# A minibinder against plant ubiquitinyl hydrolase 1

The surface this binder covers, on ubiquitinyl hydrolase 1 from a flowering plant, combines an exposed strand edge, a patch of hydrophobic and aromatic side chains, and a rim of loops. The 86-residue binder lays its third strand along that edge and rests two helices beside it. All structures and binding changes described here come from a computer model, not from measurement.

Target sequence: MPSLENDSLIWIPFRLATYGLAELQMEGDGNCQFRALADQLFRNPDYHKHVRRQIVKQLKHSKKLYEGYVPMKYKGYLKKMKKSGEWGDHVTLQAAADRFGAKICLVTSFRDTCYIEIMPKQASPTREIWLSFWSEVHYNSLYASGDVPTRAPRRKHWLF

Starting binder: EVRVERDPDLITFIIRNPAFRTTIIMPSSSGSGTKKAALRLFLLFLFQHPSADNFSEEEIRRLKKIFRKIASDIDDDDDDLDELLQ

Modelled complex:
């Protein structure tokens, strides 16, 4: 693999800053996609279990939509994806976009700094979610520079 | 379905099918193989870790079928897919 990926990892905060963006770091515990989504949706990355459940609910309720894009038996995929620590993928991100009615914008560390946009299947998103995607395995939450929270948001009483 | 749109500074790859509404935007100066690079990113992104070491032979066959479904209007050479999955 090209050394460019290593260079991208070293300089990613610099590249994000040129776009006026900064990261809030997510724990590297296998839940990072759901933590990043939870931070964007609820300003609390610790709400990742709720976000995972909602995504799995979407996957279950719209099986016909997603099952052709999962490389295993769908019920097995759902059981696996319910488990804490199981890595999210593009199917879970699309399901998140569909479930929450959100446009998901990814800034990636791949090669030349790609943007990826994921639209909900219903074409009128009500909000935007901004994530970074590092080294093909790690997600963080993105903010405008200067807007990164200085501490974790207060938990569940303002989330229901 | 995959479509490519260009402007002076950007190359846009639009992936649309019943499941996915994904747009990949890359700088125009990415050079040759930009389409393959975008597809590699999408595959790595789609499967988290498309290394053959993490999947059985049957799962790899399913992954190839999924790739062909997504990229039906792109080069569907099995050799290119095997390279991306390695």

Each mutant is made from, and compared with, the template, meaning the best design so far. Mutations are always in the binder.

## The first helix and the neighbouring strands

Mutant 1. In the binder's first helix, Leu44 has no steady partner, while Gln48 lies against target Gly88 and Asp89. What does Leu44Arg/Gln48Gly do to binding?

Result: It improves predicted binding, and this mutant becomes the template. Arg44 just reaches target Glu136, and Gly48 gives up the glutamine's contacts. A positive charge near an acidic loop may help, as may less bulk at position 48, but the effects cannot be separated.

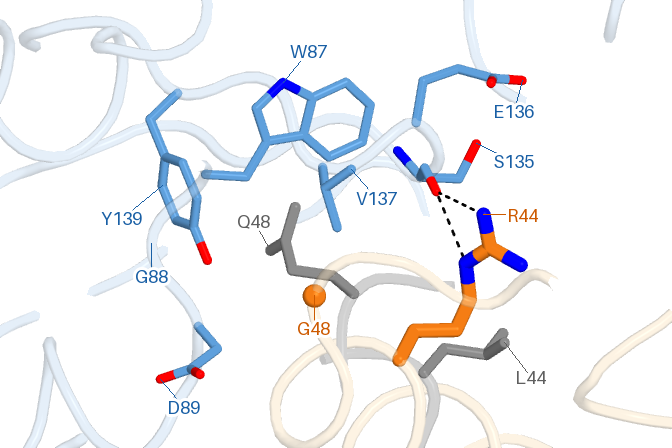
Leu44Arg and Gln48Gly near target Gly88, Asp89 and Glu136, with old side chains gray, new ones orange and target residues blue. Each close-up shows one of several predicted models, with close polar atoms joined by dashes; some don't hold up in repeat predictions, and the text doesn't count them.

Mutant 2. Binder Asn17, in the second strand, touches target Tyr69, and Ile24, in the third, meets target Cys114 and Ile116. What happens when the binder carries Asn17Asp/Ile24Pro?

Result: Binding is predicted to deteriorate sharply, and the binder cannot be placed reliably. Proline lacks a backbone NH and may distort the pairing strand, although the new negative charge could also contribute.

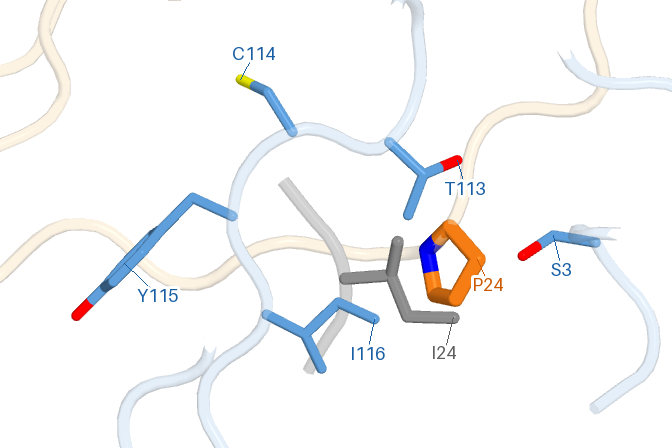
Ile24Pro beside target Cys114, Tyr115 and Ile116.

Mutant 3. Binder Asn17 rests on target Tyr69, while Ala37 in the first helix makes no lasting contact. With Asn17Arg/Ala37Pro, is binding tightened or loosened?

Result: Greatly loosened, the model suggests, with no dependable bound arrangement. Proline may break the helix, or arginine may fit poorly beside the tyrosine.

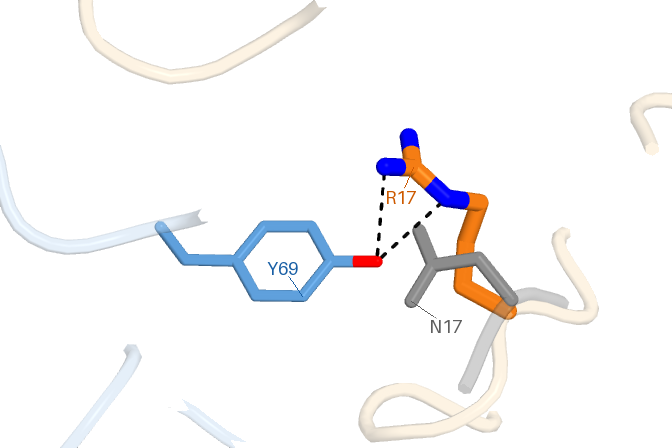
Asn17Arg beside target Tyr69.

Mutant 4. Leu46 in the binder's first helix only grazes target Tyr69, Asp89, His90 and Val91. How does Leu46Met affect binding?

Result: It improves computed binding and is carried forward. Met46 settles against target Tyr69 and His90, with a backbone hydrogen bond to His90, and binder Arg44 now lies against target Glu136. The flexible, unbranched methionine probably fits these rings better than leucine does.

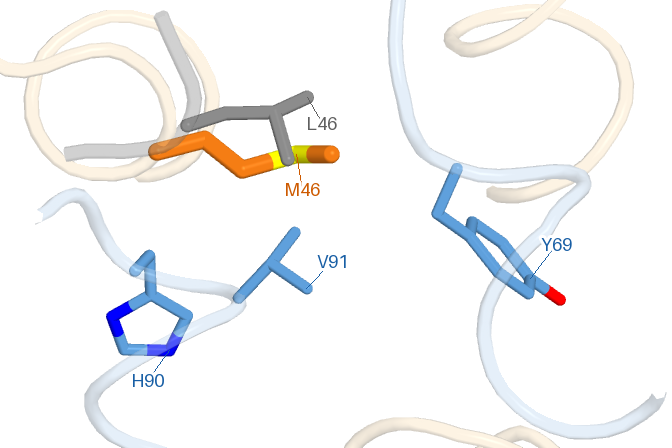
Leu46Met with target Tyr69, His90 and Val91.

## The paired strand and the flanking loops

Mutant 5. Ile25 in the binder's third strand meets target Tyr115 through both packing and backbone hydrogen bonding. What becomes of binding with Ile25Val?

Result: It is expected to deteriorate, so Ile25 stays. Valine keeps both interactions and adds a backbone hydrogen bond to target Cys114, so the contacts do not explain the loss.

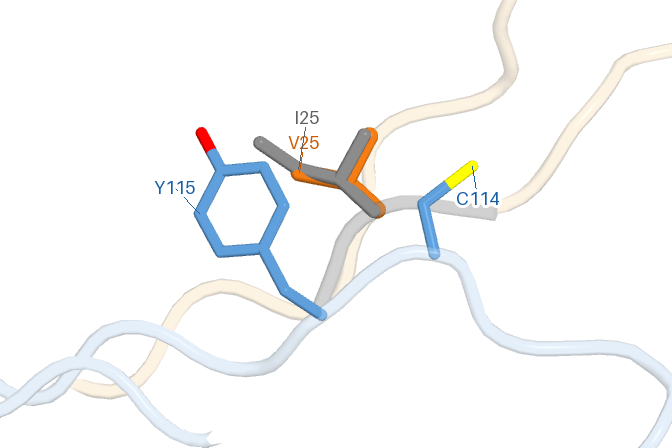
Ile25Val against target Cys114 and Tyr115.

Mutant 6. Phe20 in the binder's third strand touches target Tyr69, His90, Val91 and Gln94. Phe45 in its first helix sits among target Thr108, Phe110, Ile116 and Phe133. Does Phe20Tyr/Phe45Lys tighten or loosen binding?

Result: It loosens predicted binding severely, and no trustworthy complex emerges. Burying a charged lysine in a hydrophobic patch is a likely cost, though the tyrosine's hydroxyl may also interfere.

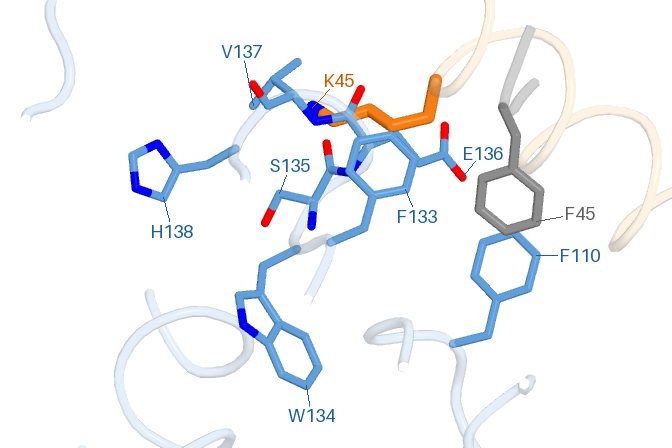
Phe45Lys laid onto the earlier design's pose, near target Phe110, Phe133 and Glu136.

Mutant 7. Met26 in the binder's third strand brushes target Cys114. In its second helix, Glu59 has no steady partner and Arg62 leans on target Pro71 and Met72. What is the effect of Met26Gln/Glu59Gln/Arg62Lys?

Result: It badly impairs modelled binding, leaving the binder's position uncertain. A more polar strand residue or the loss of arginine's broad packing surface could be responsible.

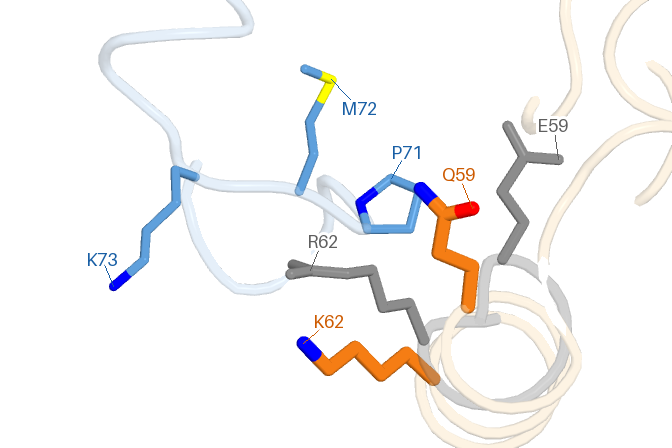
Arg62Lys and Glu59Gln near target Pro71, Met72 and Lys73.

Mutant 8. Pro27 in the binder's third strand touches target Asp112, binder Arg44 forms a salt bridge with target Glu136, and Lys69 in the binder's second helix lies on target Tyr69. What happens with Pro27Tyr/Arg44Ile/Lys69Tyr?

Result: Predicted binding falls steeply, with no reliable placement. Isoleucine cannot pair with the glutamate, and the new rings may crowd the interface, but no single mutation can be blamed.

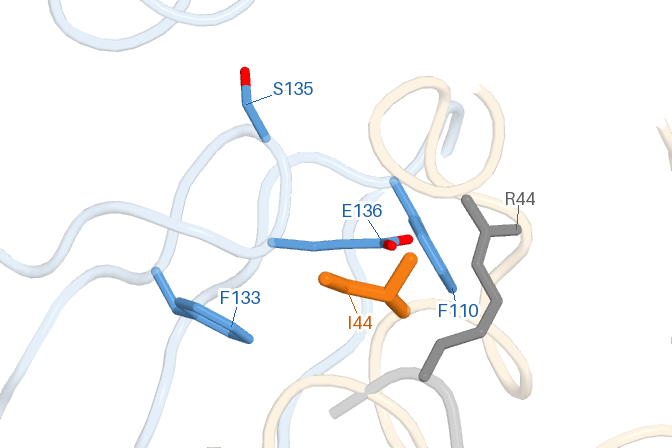
Arg44Ile laid onto the earlier design's pose, near target Phe110, Phe133 and Glu136.

## Around the target's aromatic residues

Mutant 9. Ala19, in a binder loop, touches target Leu65 and Tyr69. In the first helix, Phe42 meets target His90 and Arg44 pairs with target Glu136. With Ala19Gly/Phe42Leu/Arg44Lys, is binding tightened or loosened?

Result: Greatly tightened in the prediction, making this the template. Lys44 keeps the salt bridge and also lies against target Phe110, while Gly19 makes only glancing contacts and Leu42 no steady ones. Binder Arg16, Arg21 and Ile25 gain packing with target Met119, Gln94 and Glu117 respectively, although binder Phe20 and Thr22 lose some contacts. Smaller side chains may let the strands seat better.

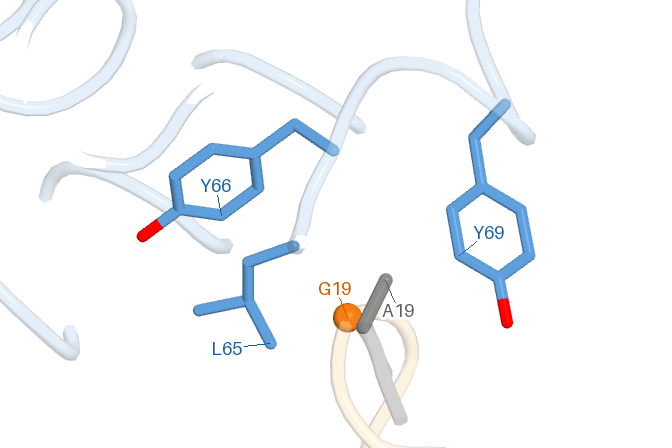
Ala19Gly beside target Leu65, Tyr66 and Tyr69.

Mutant 10. Binder Phe20 now rests on target Tyr69 and His90, Gly48 skims target Glu136 and Val137, and Glu59 contacts target Pro71 and Met72. What does Phe20Trp/Gly48Asn/Glu59Arg do?

Result: It strongly impairs computed binding. Trp20 keeps the same partners and Asn48 touches the target only lightly, but Arg59 leaves its loop, and the packing just gained by binder Arg16, Arg21 and Ile25 disappears. Added bulk or the charge reversal may unseat the binder.

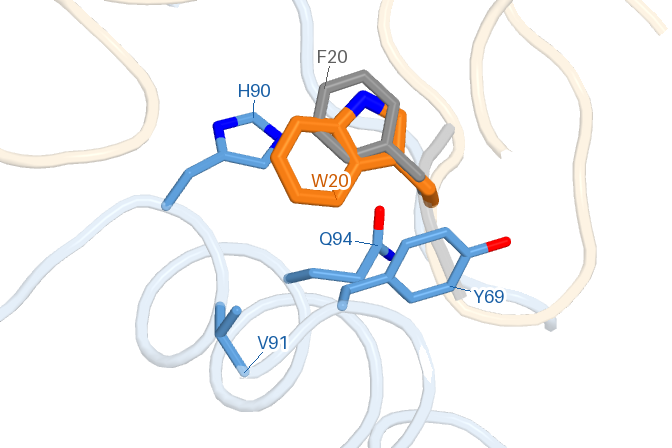
Phe20Trp among target Tyr69, His90, Val91 and Gln94.

Mutant 11. Binder Ile25 still pairs with target Tyr115 and now also touches target Glu117. What happens when this template carries Ile25Val?

Result: Binding is predicted to stay about level, and the template is kept. Val25 holds on to target Tyr115, trades Glu117 for Cys114 and adds a backbone hydrogen bond there. Since the same mutation was unfavorable earlier, its cost seems to depend on the surrounding design.

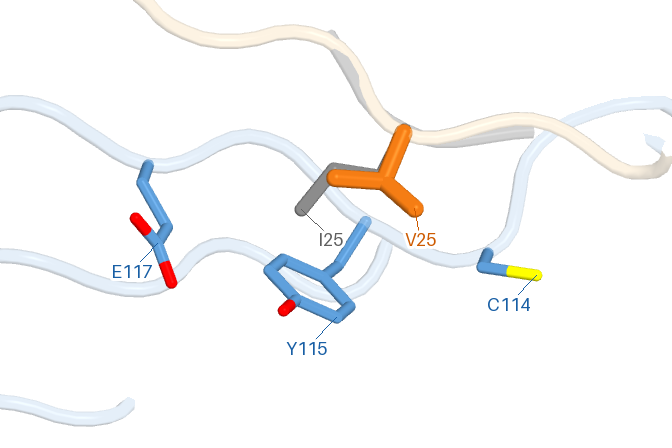
Ile25Val with target Cys114, Tyr115 and Glu117.

Mutant 12. Binder Lys44 lies against target Phe110 and makes a salt bridge with target Glu136. Does Lys44Arg tighten or loosen binding?

Result: Seemingly neither, in the model, so lysine stays. Arginine touches both partners without the salt bridge, suggesting that either long, basic side chain serves. The gain in mutant 9 therefore probably owes more to Ala19Gly, Phe42Leu or both.

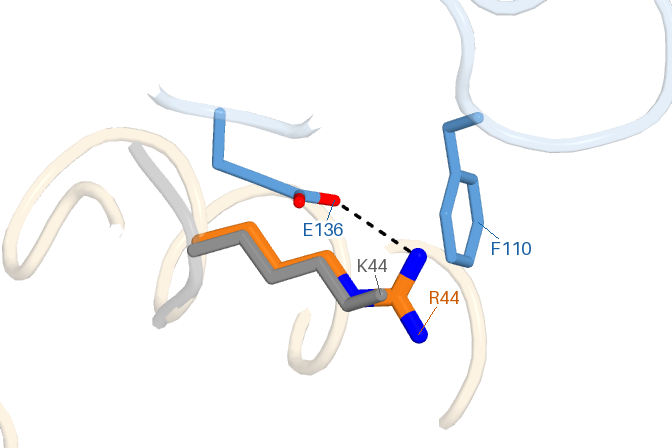
Lys44Arg beside target Phe110 and Glu136.

## The two helices and the start of the paired strand

Mutant 13. Lys35 in the binder's first helix has no lasting contact with the target. How does Lys35Val affect binding?

Result: It greatly impairs predicted binding. Valine has no steady partner either, yet binder Arg16, Ile25 and Leu41 lose contact with target Met119, Glu117 and Thr108 respectively. The effect looks indirect, perhaps because beta-branched valine suits helices poorly.

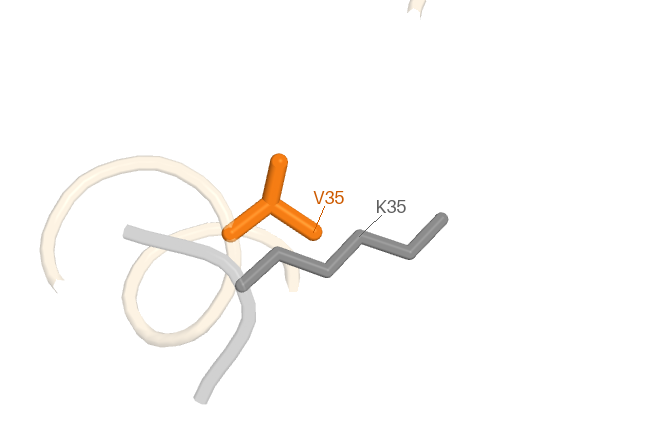
Lys35Val, with no target residue close enough to be drawn.

Mutant 14. In the binder's second helix, Glu59 rests on target Pro71 and Met72, while Lys69 now lacks a steady partner. What becomes of binding with Glu59Gln/Lys69Arg?

Result: It is expected to deteriorate. Arg69 gains a hydrogen bond to the backbone of target Gly68, but Gln59 only grazes the loop. The new bond may not make up for the lost packing or charge.

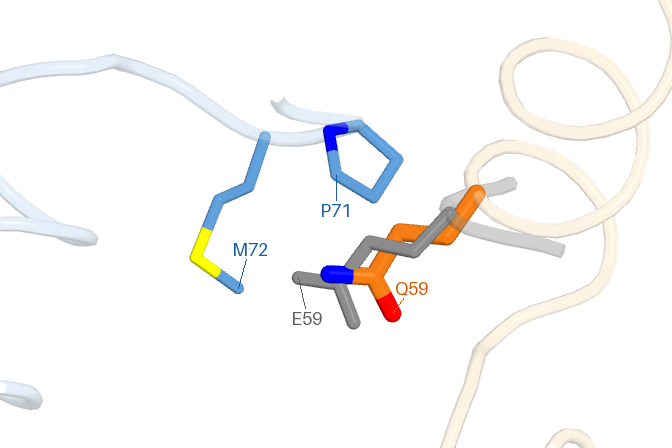
Glu59Gln near target Pro71 and Met72.

Mutant 15. Arg21 in the binder's third strand lies along target Gln94, Met119 and Lys121, with hydrogen bonds to Gln94, Met119 and Pro120. Binder Thr23 pairs its backbone with target Glu117. With Arg21Gly/Thr23Gln, is binding tightened or loosened?

Result: Much loosened, by the model's account, and the binder shifts. Gln23 keeps its backbone bond, but Gly21 retains only the one to target Met119. Losing the arginine side chain and making the strand more flexible are plausible causes, though Gln23 may contribute.

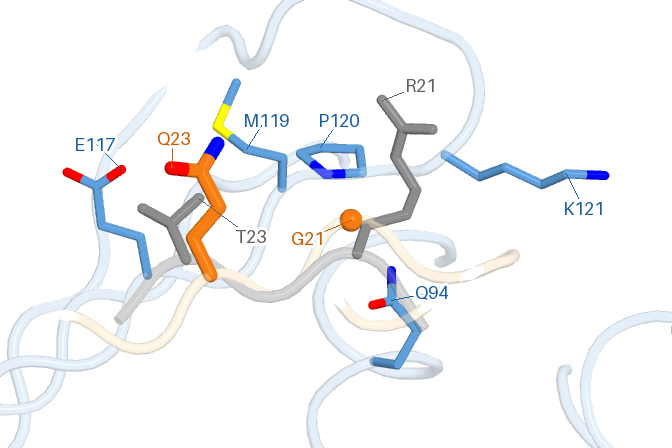
Arg21Gly and Thr23Gln with target Gln94, Glu117, Met119, Pro120 and Lys121.

Mutant 16. Ala37 in the binder's first helix just brushes target Phe110. What is the effect of Ala37Thr?

Result: Essentially none on computed binding, and alanine is retained. Threonine touches the ring just as lightly, so there appears to be room for a slightly larger residue.

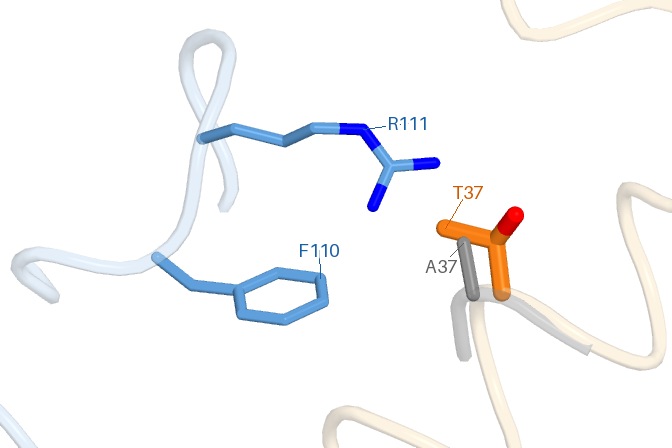
Ala37Thr near target Phe110 and Arg111.

Mutant 17. Binder Arg21 engages target Gln94 and Met119 through Lys121, Glu59 meets target Pro71 and Met72, and Ile66 in the second helix rests on target Tyr69. What happens with Arg21Glu/Glu59Asp/Ile66Asn?

Result: Binding is predicted to deteriorate sharply. Asp59 keeps its partners, but Glu21 loses target Pro120 and Lys121, and Asn66 exchanges packing against Tyr69 for a hydrogen bond to the backbone of target Gly68. Shorter reach and reversed charge at position 21, and polarity at 66, may all matter.

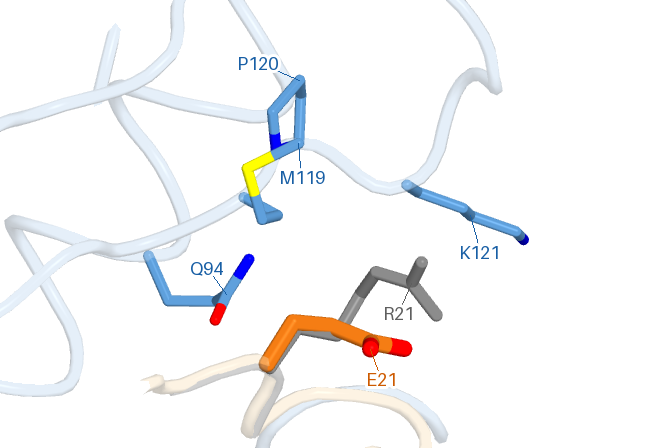
Arg21Glu with target Gln94, Met119, Pro120 and Lys121.

## The whole interface

The best design is mutant 9, which carries Ala19Gly/Phe42Leu/Leu44Lys/Leu46Met/Gln48Gly relative to the start and is predicted to bind far better, with a confidently modelled interface.

Final binder: EVRVERDPDLITFIIRNPGFRTTIIMPSSSGSGTKKAALRLLLKFMFGHPSADNFSEEEIRRLKKIFRKIASDIDDDDDDLDELLQ

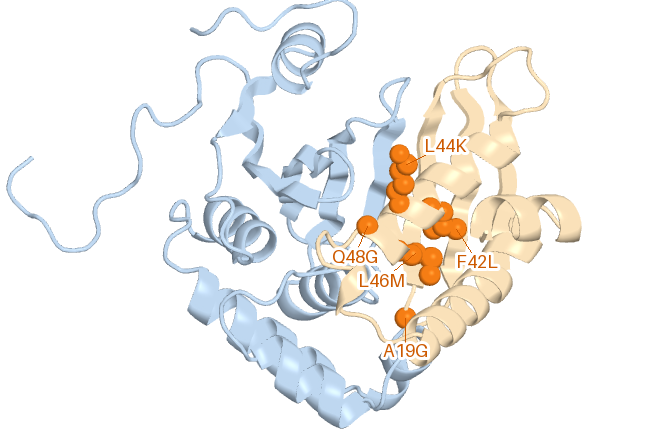
The final complex, with the target pale blue, the binder pale orange and side chains that differ from the start as orange spheres.

The predictions favor a regular binder strand whose positions 21, 23 and 25 pair with the backbone of target Met119, Glu117 and Tyr115. A long arginine suits position 21, and isoleucine is the safer choice at 25. Beside the strand, they favor hydrophobic binder residues: Leu41 and Phe45 around target Ile116, Phe20 and flexible Met46 against target His90, and Phe20, Ile66 and Ile70 on target Tyr69.

At the rim, they favor lysine or arginine at binder position 44, facing target Phe110 and Glu136, and keeping binder Glu59 and Arg62 against target Pro71. Glycine at 19 and 48 and leucine at 42 accompany predicted gains, though none is tested alone.

The predictions argue against valine at binder position 35, even without a direct contact. Less certainly, since these mutations come in combinations, they also discourage proline at 24 or 37, added bulk at 20 and 48, removing Arg21, and charged or polar replacements for Phe45 and Ile66.